# Nanobody design review: ribosomal processing cysteine protease Prp

Target, Prp from Bacillota: MTEVVLFRDTEHNIVGYVAEGHSGYGEHGEDIVCAAISVLTQTALLSLNRVCEIREKDIEFELEDGYIRAMLSGDIEAEAREKANIVLGSMTVGLESVAEQYPDFITLKYREVD

Starting nanobody: EVQLQASGGGFVQPGGSLRLSCAASGSISGLNSIGWFRQAPGKEREFVSAILVQFESGSYYADSVKGRFTISRDNSKNTVYLQMNSLRAEDTATYYCAPTLLLGSVGSVAYWGQGTQVTVSS

Folding the sequences together gives this model.
């Protein structure tokens, strides 16, 4: 069972996420779900830097086996933040699709931040 | 096509140190991540450490090597290093470096090159 938490601001834009329990040794049916979550969350992290041009210092992130956390932090220019909203929104669509199709393998939760 | 070649293995006593090199045939800037993996005799290949190519602080480690091994890179030489300290007998293995799509995933490695042997024995 993988748990994913999406952190939302008051405008419902995603500002961060945590995914836990998606270890990568892929020998079971649930490992397909873990791989999907891993690609979605890791690609989002890379895209914050590569696509949105957000500097590494403005992304708070932590990576461990079966664990990823990313939070936007620091002062981020409005243009870069708009790109980040799109990238993280795209990740969210993917995660919601996985959770709808595989409810026994993923828990998707939302948390509001101020 | 970027090829990665591991080197720098050898024989070392327990508690000793060794530095492995992963040399690329060209620029690594197009890769997402580069990982170190190892395979001991009779065991499956396992993850050791990886680095996100585009981040300075984007490295992580298997629990068994945390605090003892350090992954780093030198972009001017297109080389990733694995500094192995406080070596133990259970670190004896053939070590491989490879580009990875998913951090820590053996299954995301498309091609395994030649490894370099590390032997820790008293």
């Amino acid at each position: 069972m993988t748990e994913v938490v999406l952190f939302r601001d008051t405008e419902h834009n995603i500002v961060g996420y945590v995914a836990e329990g998606h270890s990568g040794y892929g020998e079971h049916g649930e490992d397909i779900v873990c791989a999907a979550i891993s690609v979605l969350t890791q690609t989002a992290l890379l895209s914050l830097n590569r696509v949105c041009e957000i500097r590494e210092k403005d992304i708070e992130f932590e990576l461990e086996d079966g664990y990823i956390r990313a939070m936007l932090s620091g002062d981020i220019e409005a243009e870069a933040r708009e790109k980040a909203n799109i990238v993280l929104g795209s990740m969210t669509v993917g995660l919601e699709s996985v959770a709808e199709q595989y409810p026994d393998f993923i828990t998707l939760k939302y948390r509001e931040v101020d | 096509e970027v090829q990665l070649q591991a080197s720098g293995g050898g024989f070392v006593q327990p508690g000793g140190s060794l530095r492995l090199s992963c040399a690329a045939s060209g620029s690594i800037s197009g890769l997402n991540s580069i990982g170190w993996f190892r395979q001991a005799p009779g065991k499956e290949r396992e993850f050791v450490s990886a680095i996100l190519v585009q981040f300075e602080s984007g490295s992580y480690y298997a629990d068994s090597v945390k605090g003892r091994f350090t992954i780093s890179r030198d972009n001017s030489k297109n080389t990733v290093y694995l500094q192995m300290n406080s070596l133990r007998a259970e670190d004896t293995a053939t070590y491989y470096c490879a580009p990875t799509l998913l951090l820590g995933s053996v299954g995301s490695v498309a091609y395994w090159g030649q490894g370099t042997q590390v032997t820790v024995s008293s």

The site spans a helical face of Prp, including Ser38, Gln42 and Leu46, and a neighbouring strand bearing Phe61, Leu63 and Glu64. The nanobody initially meets it mostly through CDR2 and CDR3. Numbering is sequential along each chain, rather than by an antibody scheme.

Every structure and outcome here is computed, with nothing measured in a laboratory. All mutations are in the binder, and the parent is the best design at that point.

## 1. p.Phe55Trp/p.Leu102Thr

Predicted affinity decreases relative to the parent, which is retained. Originally, CDR2 Phe55 lies against target Leu45, Asn49, Glu56 and Phe61, and CDR3 Leu102 against target Ser38 and Val39. The mutant cannot be placed reliably, so the larger ring and the more polar threonine are both suspects.

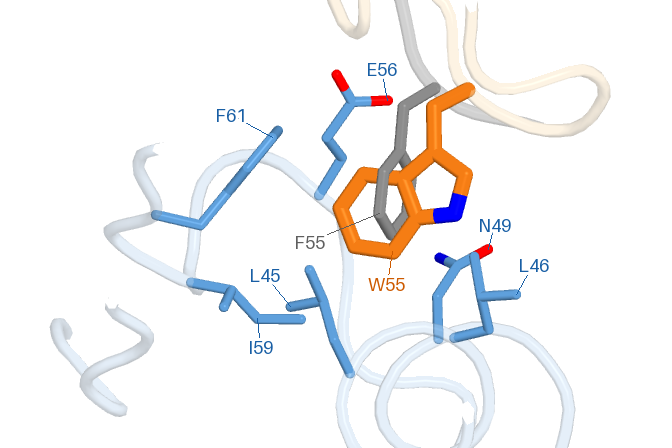
Position 55, with the old phenylalanine gray, the new tryptophan orange and target residues, including Leu45, Asn49 and Phe61, blue. Only one of the repeated predictions is pictured each time, with dashes for its possible hydrogen bonds; the discussion ignores those that don't recur across predictions.

## 2. p.Val106Ala

This variant is predicted to bind more tightly and becomes the parent. Val106 in CDR3 has no consistent partner, whereas alanine settles against target Gly24 and Tyr25. The pose shifts: binder Leu101 reaches target Ala35 and Ser38, binder Leu103 nestles by target Ala19 and Ile37, and framework Phe47 meets target Asp65. The smaller side chain may let CDR3 seat closer, outweighing lost contacts such as binder Asn32 with target Leu46.

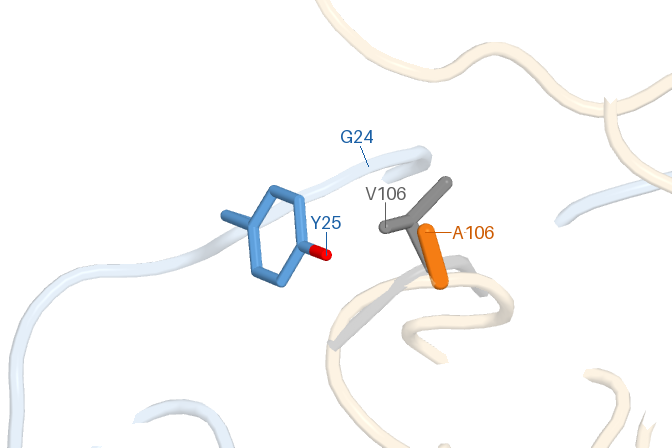
p.Val106Ala beside target Gly24 and Tyr25, with the old binder laid onto the new pose.

## 3. p.Asn32Phe/p.Ser33Gln/p.Leu52Met

The result is a much looser binder in the model, and the parent stays. In CDR1, Phe32 covers target Val39, Gln42 and Leu46, where asparagine made only glancing contact, and Gln33 preserves serine's hydrogen bond to target Gln42. In CDR2, Met52 keeps target Leu63 but loses Leu46. The pose moves, breaking the contacts of binder Phe47 and Tyr60 with target Asp65. No single mutation can be blamed.

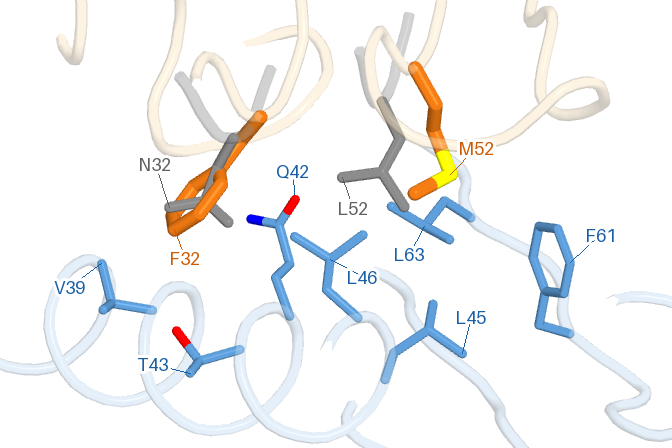
p.Leu52Met and p.Asn32Phe with target Val39, Gln42, Leu46 and Leu63.

## 4. p.Ser33Val/p.Leu102Phe

This pair is predicted to fall far short of the parent. Valine cannot form Ser33's hydrogen bond to target Gln42. The parent's Leu102 lies among target Gln42, Leu63 and Ile68, its backbone bonded to target Ser38, Gln42 and Gly66. In the shifted pose, Phe102 instead rests on target Ala35, Ser38 and Val39, suggesting that CDR3 has slipped out of register.

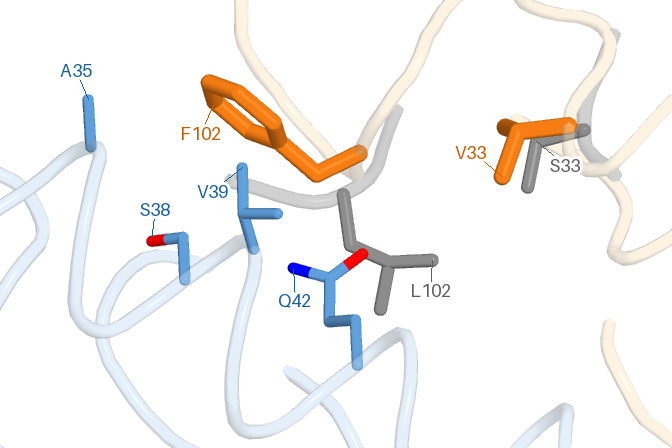
p.Leu102Phe and p.Ser33Val with target Ala35, Ser38, Val39 and Gln42, the old binder laid onto the new pose.

## 5. p.Leu103Gly/p.Ser105Asp/p.Gly107Ser

Modelled affinity drops with these CDR3 mutations. Leu103 fills a pocket formed by target Ala19, Ile37, Ser38, Gly66 and Tyr67, while glycine merely brushes Ser38. Asp105 loses serine's hydrogen bond to target Asp65, plausibly through charge repulsion, and Ser107 loses glycine's backbone bond to target Gly24. The pose shifts, and any of these losses could matter.

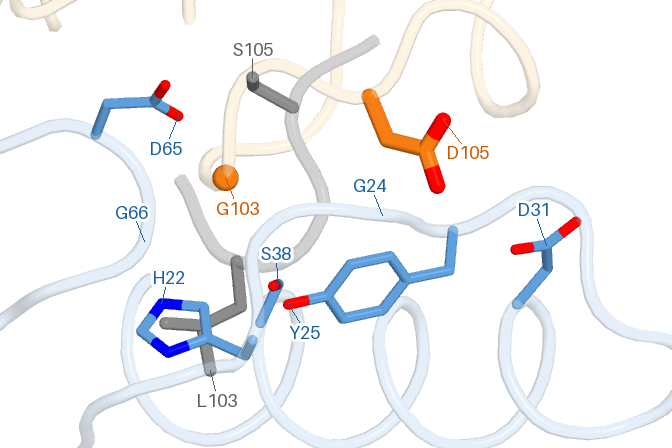
p.Leu103Gly and p.Ser105Asp with target Gly24, Tyr25, Ser38, Asp65 and Gly66.

## 6. p.Asn32Leu/p.Glu56Arg/p.Leu102Gln

This variant is expected to bind far less tightly than the parent. It replaces the lightly engaged Asn32, reverses the charge at binder position 56, whose backbone bonds to the target's own Glu56, and makes position 102 polar beside target Leu63 and Ile68. No dependable pose emerges to show which change matters.

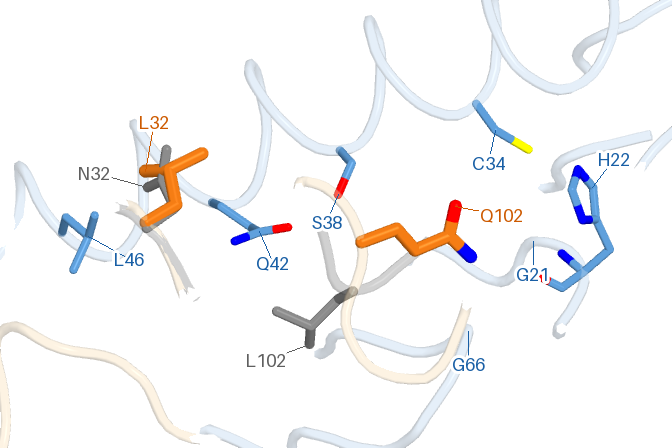
p.Leu102Gln and p.Asn32Leu with target Ser38, Gln42, Leu46 and Gly66, the variant laid onto the parent's pose.

## 7. p.Glu56Val/p.Ser57Thr/p.Ser105Lys

These mutations yield a far weaker predicted binder. In the parent, binder Glu56 and Ser57 hydrogen-bond to target Glu56, and binder Ser105 to target Asp65. Lysine might seem suited to that aspartate, but the mutant's placement is too uncertain to explain the result.

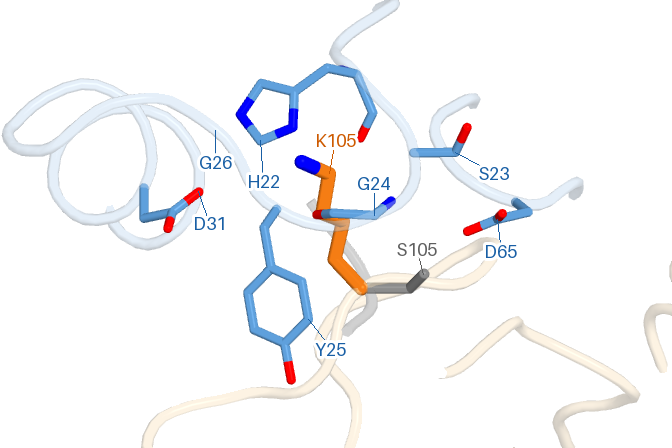
p.Ser105Lys with target Gly24, Tyr25, Asp31 and Asp65, the variant laid onto the parent's pose.

## 8. p.Ser33Thr/p.Leu101Thr/p.Leu102Gln

This set underperforms the parent by a wide computed margin. Thr33 keeps the hydrogen bond to target Gln42. Thr101 exchanges leucine's packing against target Ala35, Ser38 and Val39 for a backbone bond to target Gln42, while Gln102 moves over to target Ala35 and Ser38. Binder Leu103 leaves target Ala19 and Ile37, so the more polar loop appears to seat differently.

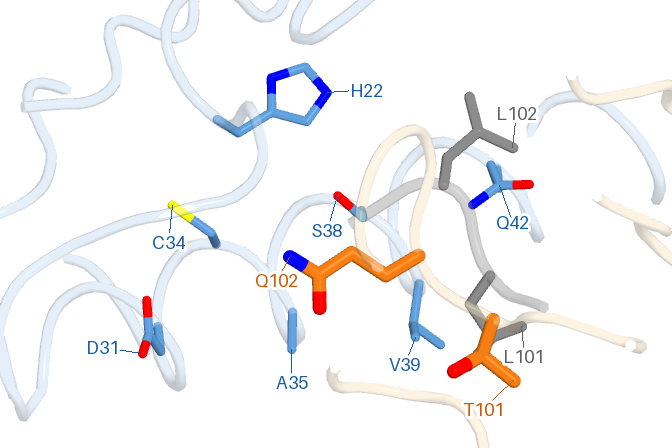
p.Leu102Gln and p.Leu101Thr with target Ala35, Ser38, Val39 and Gln42, the old binder laid onto the new pose.

## 9. p.Ser33Thr

With this mutation alone, predicted affinity decreases. Serine's hydrogen bond to target Gln42 gives way to a faint contact. Binder Leu102 also loses target Leu63 and its bond to target Ser38, and binder Leu103 loses target Ala19. A β-branched residue here may disturb the adjacent CDR3, which would also fit mutants 4 and 8.

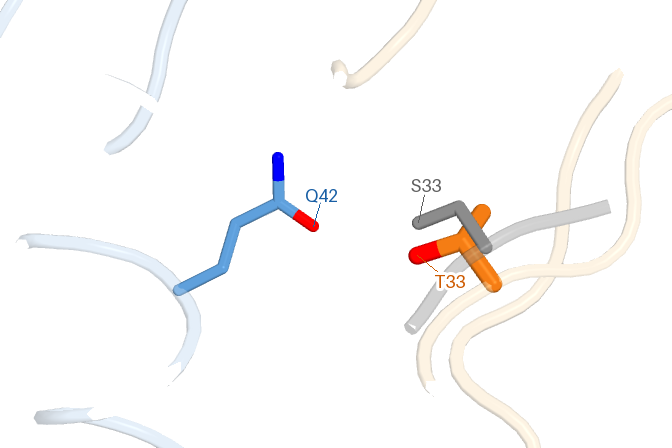
p.Ser33Thr beside target Gln42.

## 10. p.Gln54Phe/p.Leu102Ala/p.Gly107Arg

This variant is modelled as binding less tightly, so the parent stands. CDR2 position 54 trades target Leu46 for Arg50. Arg107 leans on target Tyr25 and forms a salt bridge with target Asp31, but Ala102 only grazes target Ser38 and Gln42, without leucine's backbone bonds. Binder Leu101 and Leu103 are displaced too, perhaps cancelling any benefit from the charge pair.

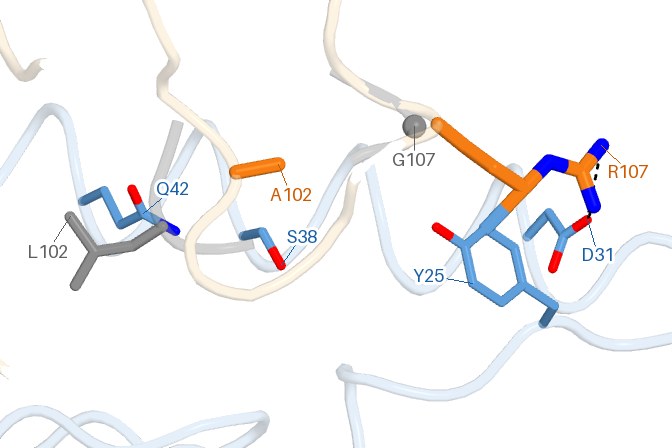
p.Leu102Ala and p.Gly107Arg with target Tyr25, Asp31, Ser38 and Gln42, the old binder laid onto the new pose.

## 11. p.Asn32Phe/p.Gly107Arg

Here the prediction is a tighter binder, which becomes the parent. Phe32 replaces asparagine's light touch with an aromatic ring against target Val39, Gln42 and Leu46. Where glycine offered only a backbone bond to target Gly24, Arg107 bonds to that backbone, lies along target Tyr25 and pairs with target Asp31. Both changes look complementary, but their shares of the gain are unknown. Each appears earlier in a losing combination, so such a loss need not condemn every member.

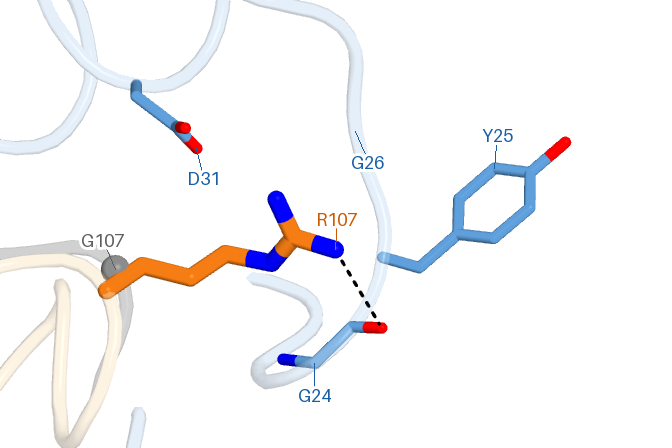
p.Gly107Arg with target Gly24, Tyr25, Gly26 and Asp31.

## 12. p.Leu102Ala

This mutant trails the parent greatly in predicted binding and has no reliable pose. The parent's Leu102 contacts target Gln42, Leu63, Gly66, Tyr67 and Ile68. In this background, its side chain probably helps hold the loop where its backbone bonds can form.

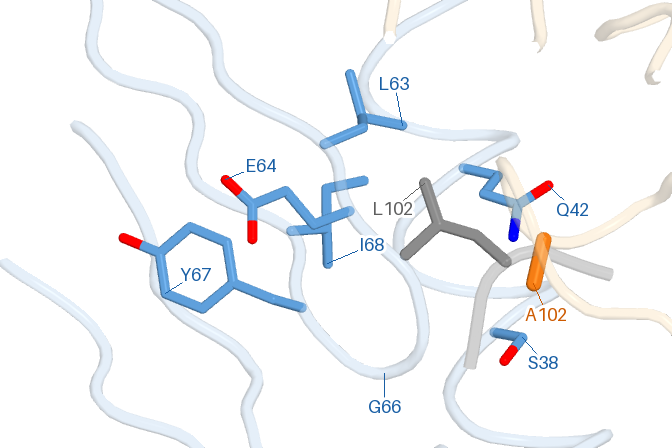
p.Leu102Ala with target Gln42, Leu63, Gly66, Tyr67 and Ile68.

## 13. p.Leu52Asp/p.Leu102Asn

Computed affinity falls steeply. Both leucines touch target Leu63 in the parent, and the mutant gives no trustworthy placement. Putting charged and polar groups against this nonpolar patch is a plausible cause, although their effects cannot be separated.

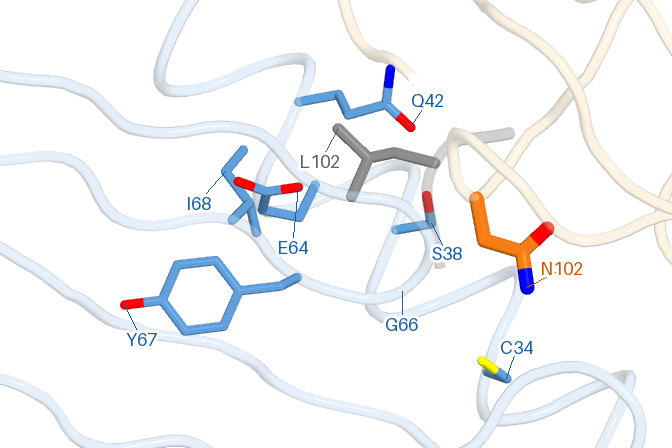
p.Leu102Asn with target Ser38, Gln42, Gly66 and Ile68, the variant laid onto the parent's pose.

## 14. p.Leu102Ala/p.Ser108Gly

This variant is predicted to bind much less tightly, and the parent remains. CDR3 Ser108 has no lasting target contact, and the model again finds no settled pose. Glycine evidently does not make up for removing leucine from beside target Leu63 and Ile68.

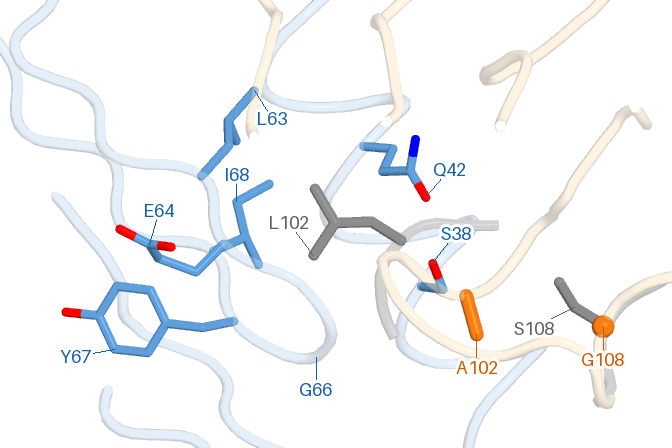
p.Leu102Ala and p.Ser108Gly with target Gln42, Leu63 and Ile68, the variant laid onto the parent's pose.

## 15. p.Ser33Gln/p.Leu102Ala/p.Val109Pro

These mutations give a tighter predicted binder and are carried forward. Ala102 sheds leucine's packing but keeps backbone bonds to target Gln42 and Gly66. Gln33 loses serine's hydrogen bond and lightly touches target Gln42 and Leu63. Neither valine nor proline at CDR3 position 109 steadily contacts the target.

The contacts do not explain the gain. Given mutant 12, Gln33, Pro109 or both must make alanine tolerable. Proline might stiffen the loop, or glutamine occupy some of the vacated space.

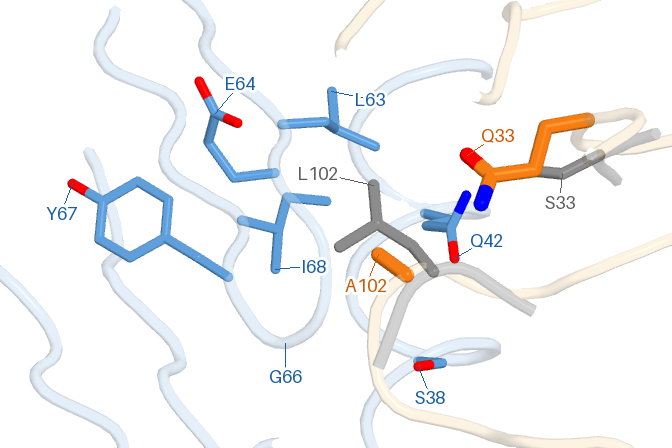
p.Leu102Ala and p.Ser33Gln with target Gln42, Leu63, Gly66 and Ile68.

## 16. p.Gln54Ser/p.Leu103Val

This pair is predicted to fare far worse than the parent. Ser54 preserves glutamine's hydrogen bond to target Arg50 but loses target Leu46. Val103 retains target Ala19 and its backbone bond to target Ser38, yet no longer reaches target Ile37, Gly66 or Tyr67. Lost nonpolar contact at either position could account for the drop.

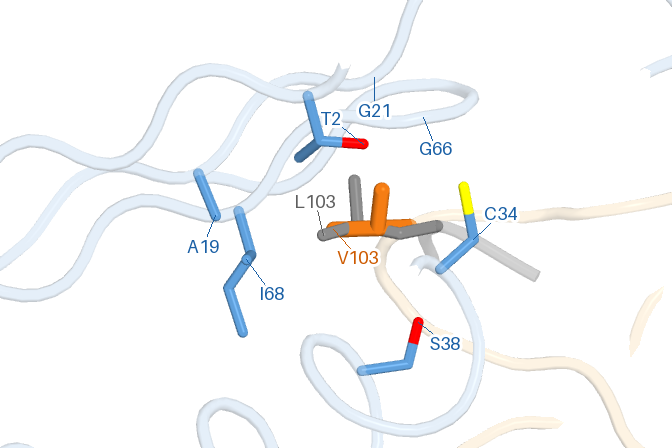
p.Leu103Val with target Ala19, Ser38, Gly66 and Ile68.

## The resulting design

Mutant 15 is the best overall, with a confidently modelled interface and far stronger predicted binding than the start. It carries p.Asn32Phe/p.Ser33Gln/p.Leu102Ala/p.Val106Ala/p.Gly107Arg/p.Val109Pro.

Final sequence: EVQLQASGGGFVQPGGSLRLSCAASGSISGLFQIGWFRQAPGKEREFVSAILVQFESGSYYADSVKGRFTISRDNSKNTVYLQMNSLRAEDTATYYCAPTLALGSARSPAYWGQGTQVTVSS

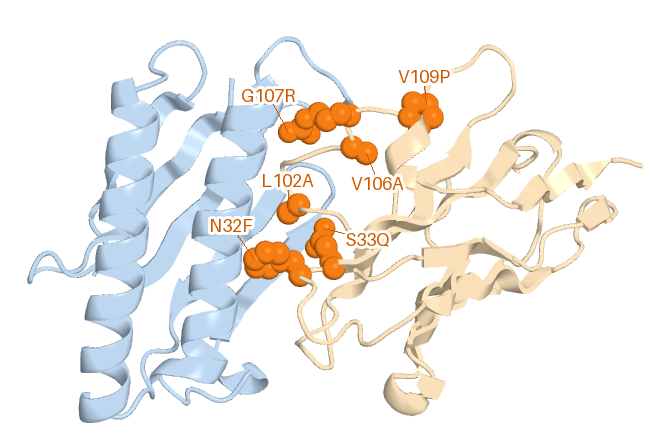
The final complex, with the target pale blue, the binder pale orange and side chains that differ from the start as orange spheres.

## What Prp wants from a binder

The predictions favor a closely seated CDR3, with Leu101 against target Ala35 and Val39, Leu103 in the pocket by target Ala19 and Ile37, and a small residue at 106. Binder position 102 supplies backbone bonds to target Gln42 and Gly66, and works as leucine, or as alanine when accompanied by Gln33 and Pro109.

Around this core, they favor aromatic binder residues at 32 and 55 against the target's Leu46 surface, Leu52 against target Leu63, and Arg107 opposite target Asp31. The preferred design also keeps binder Gln54 bonded to target Arg50, binder Glu56 and Ser57 bonded to target Glu56, and framework Phe47 and Tyr60 against target Asp65.

They disfavor β-branching at binder position 33, polar side chains at 52, 101 or 102, and shortening 103, although most of that evidence comes from combined mutations.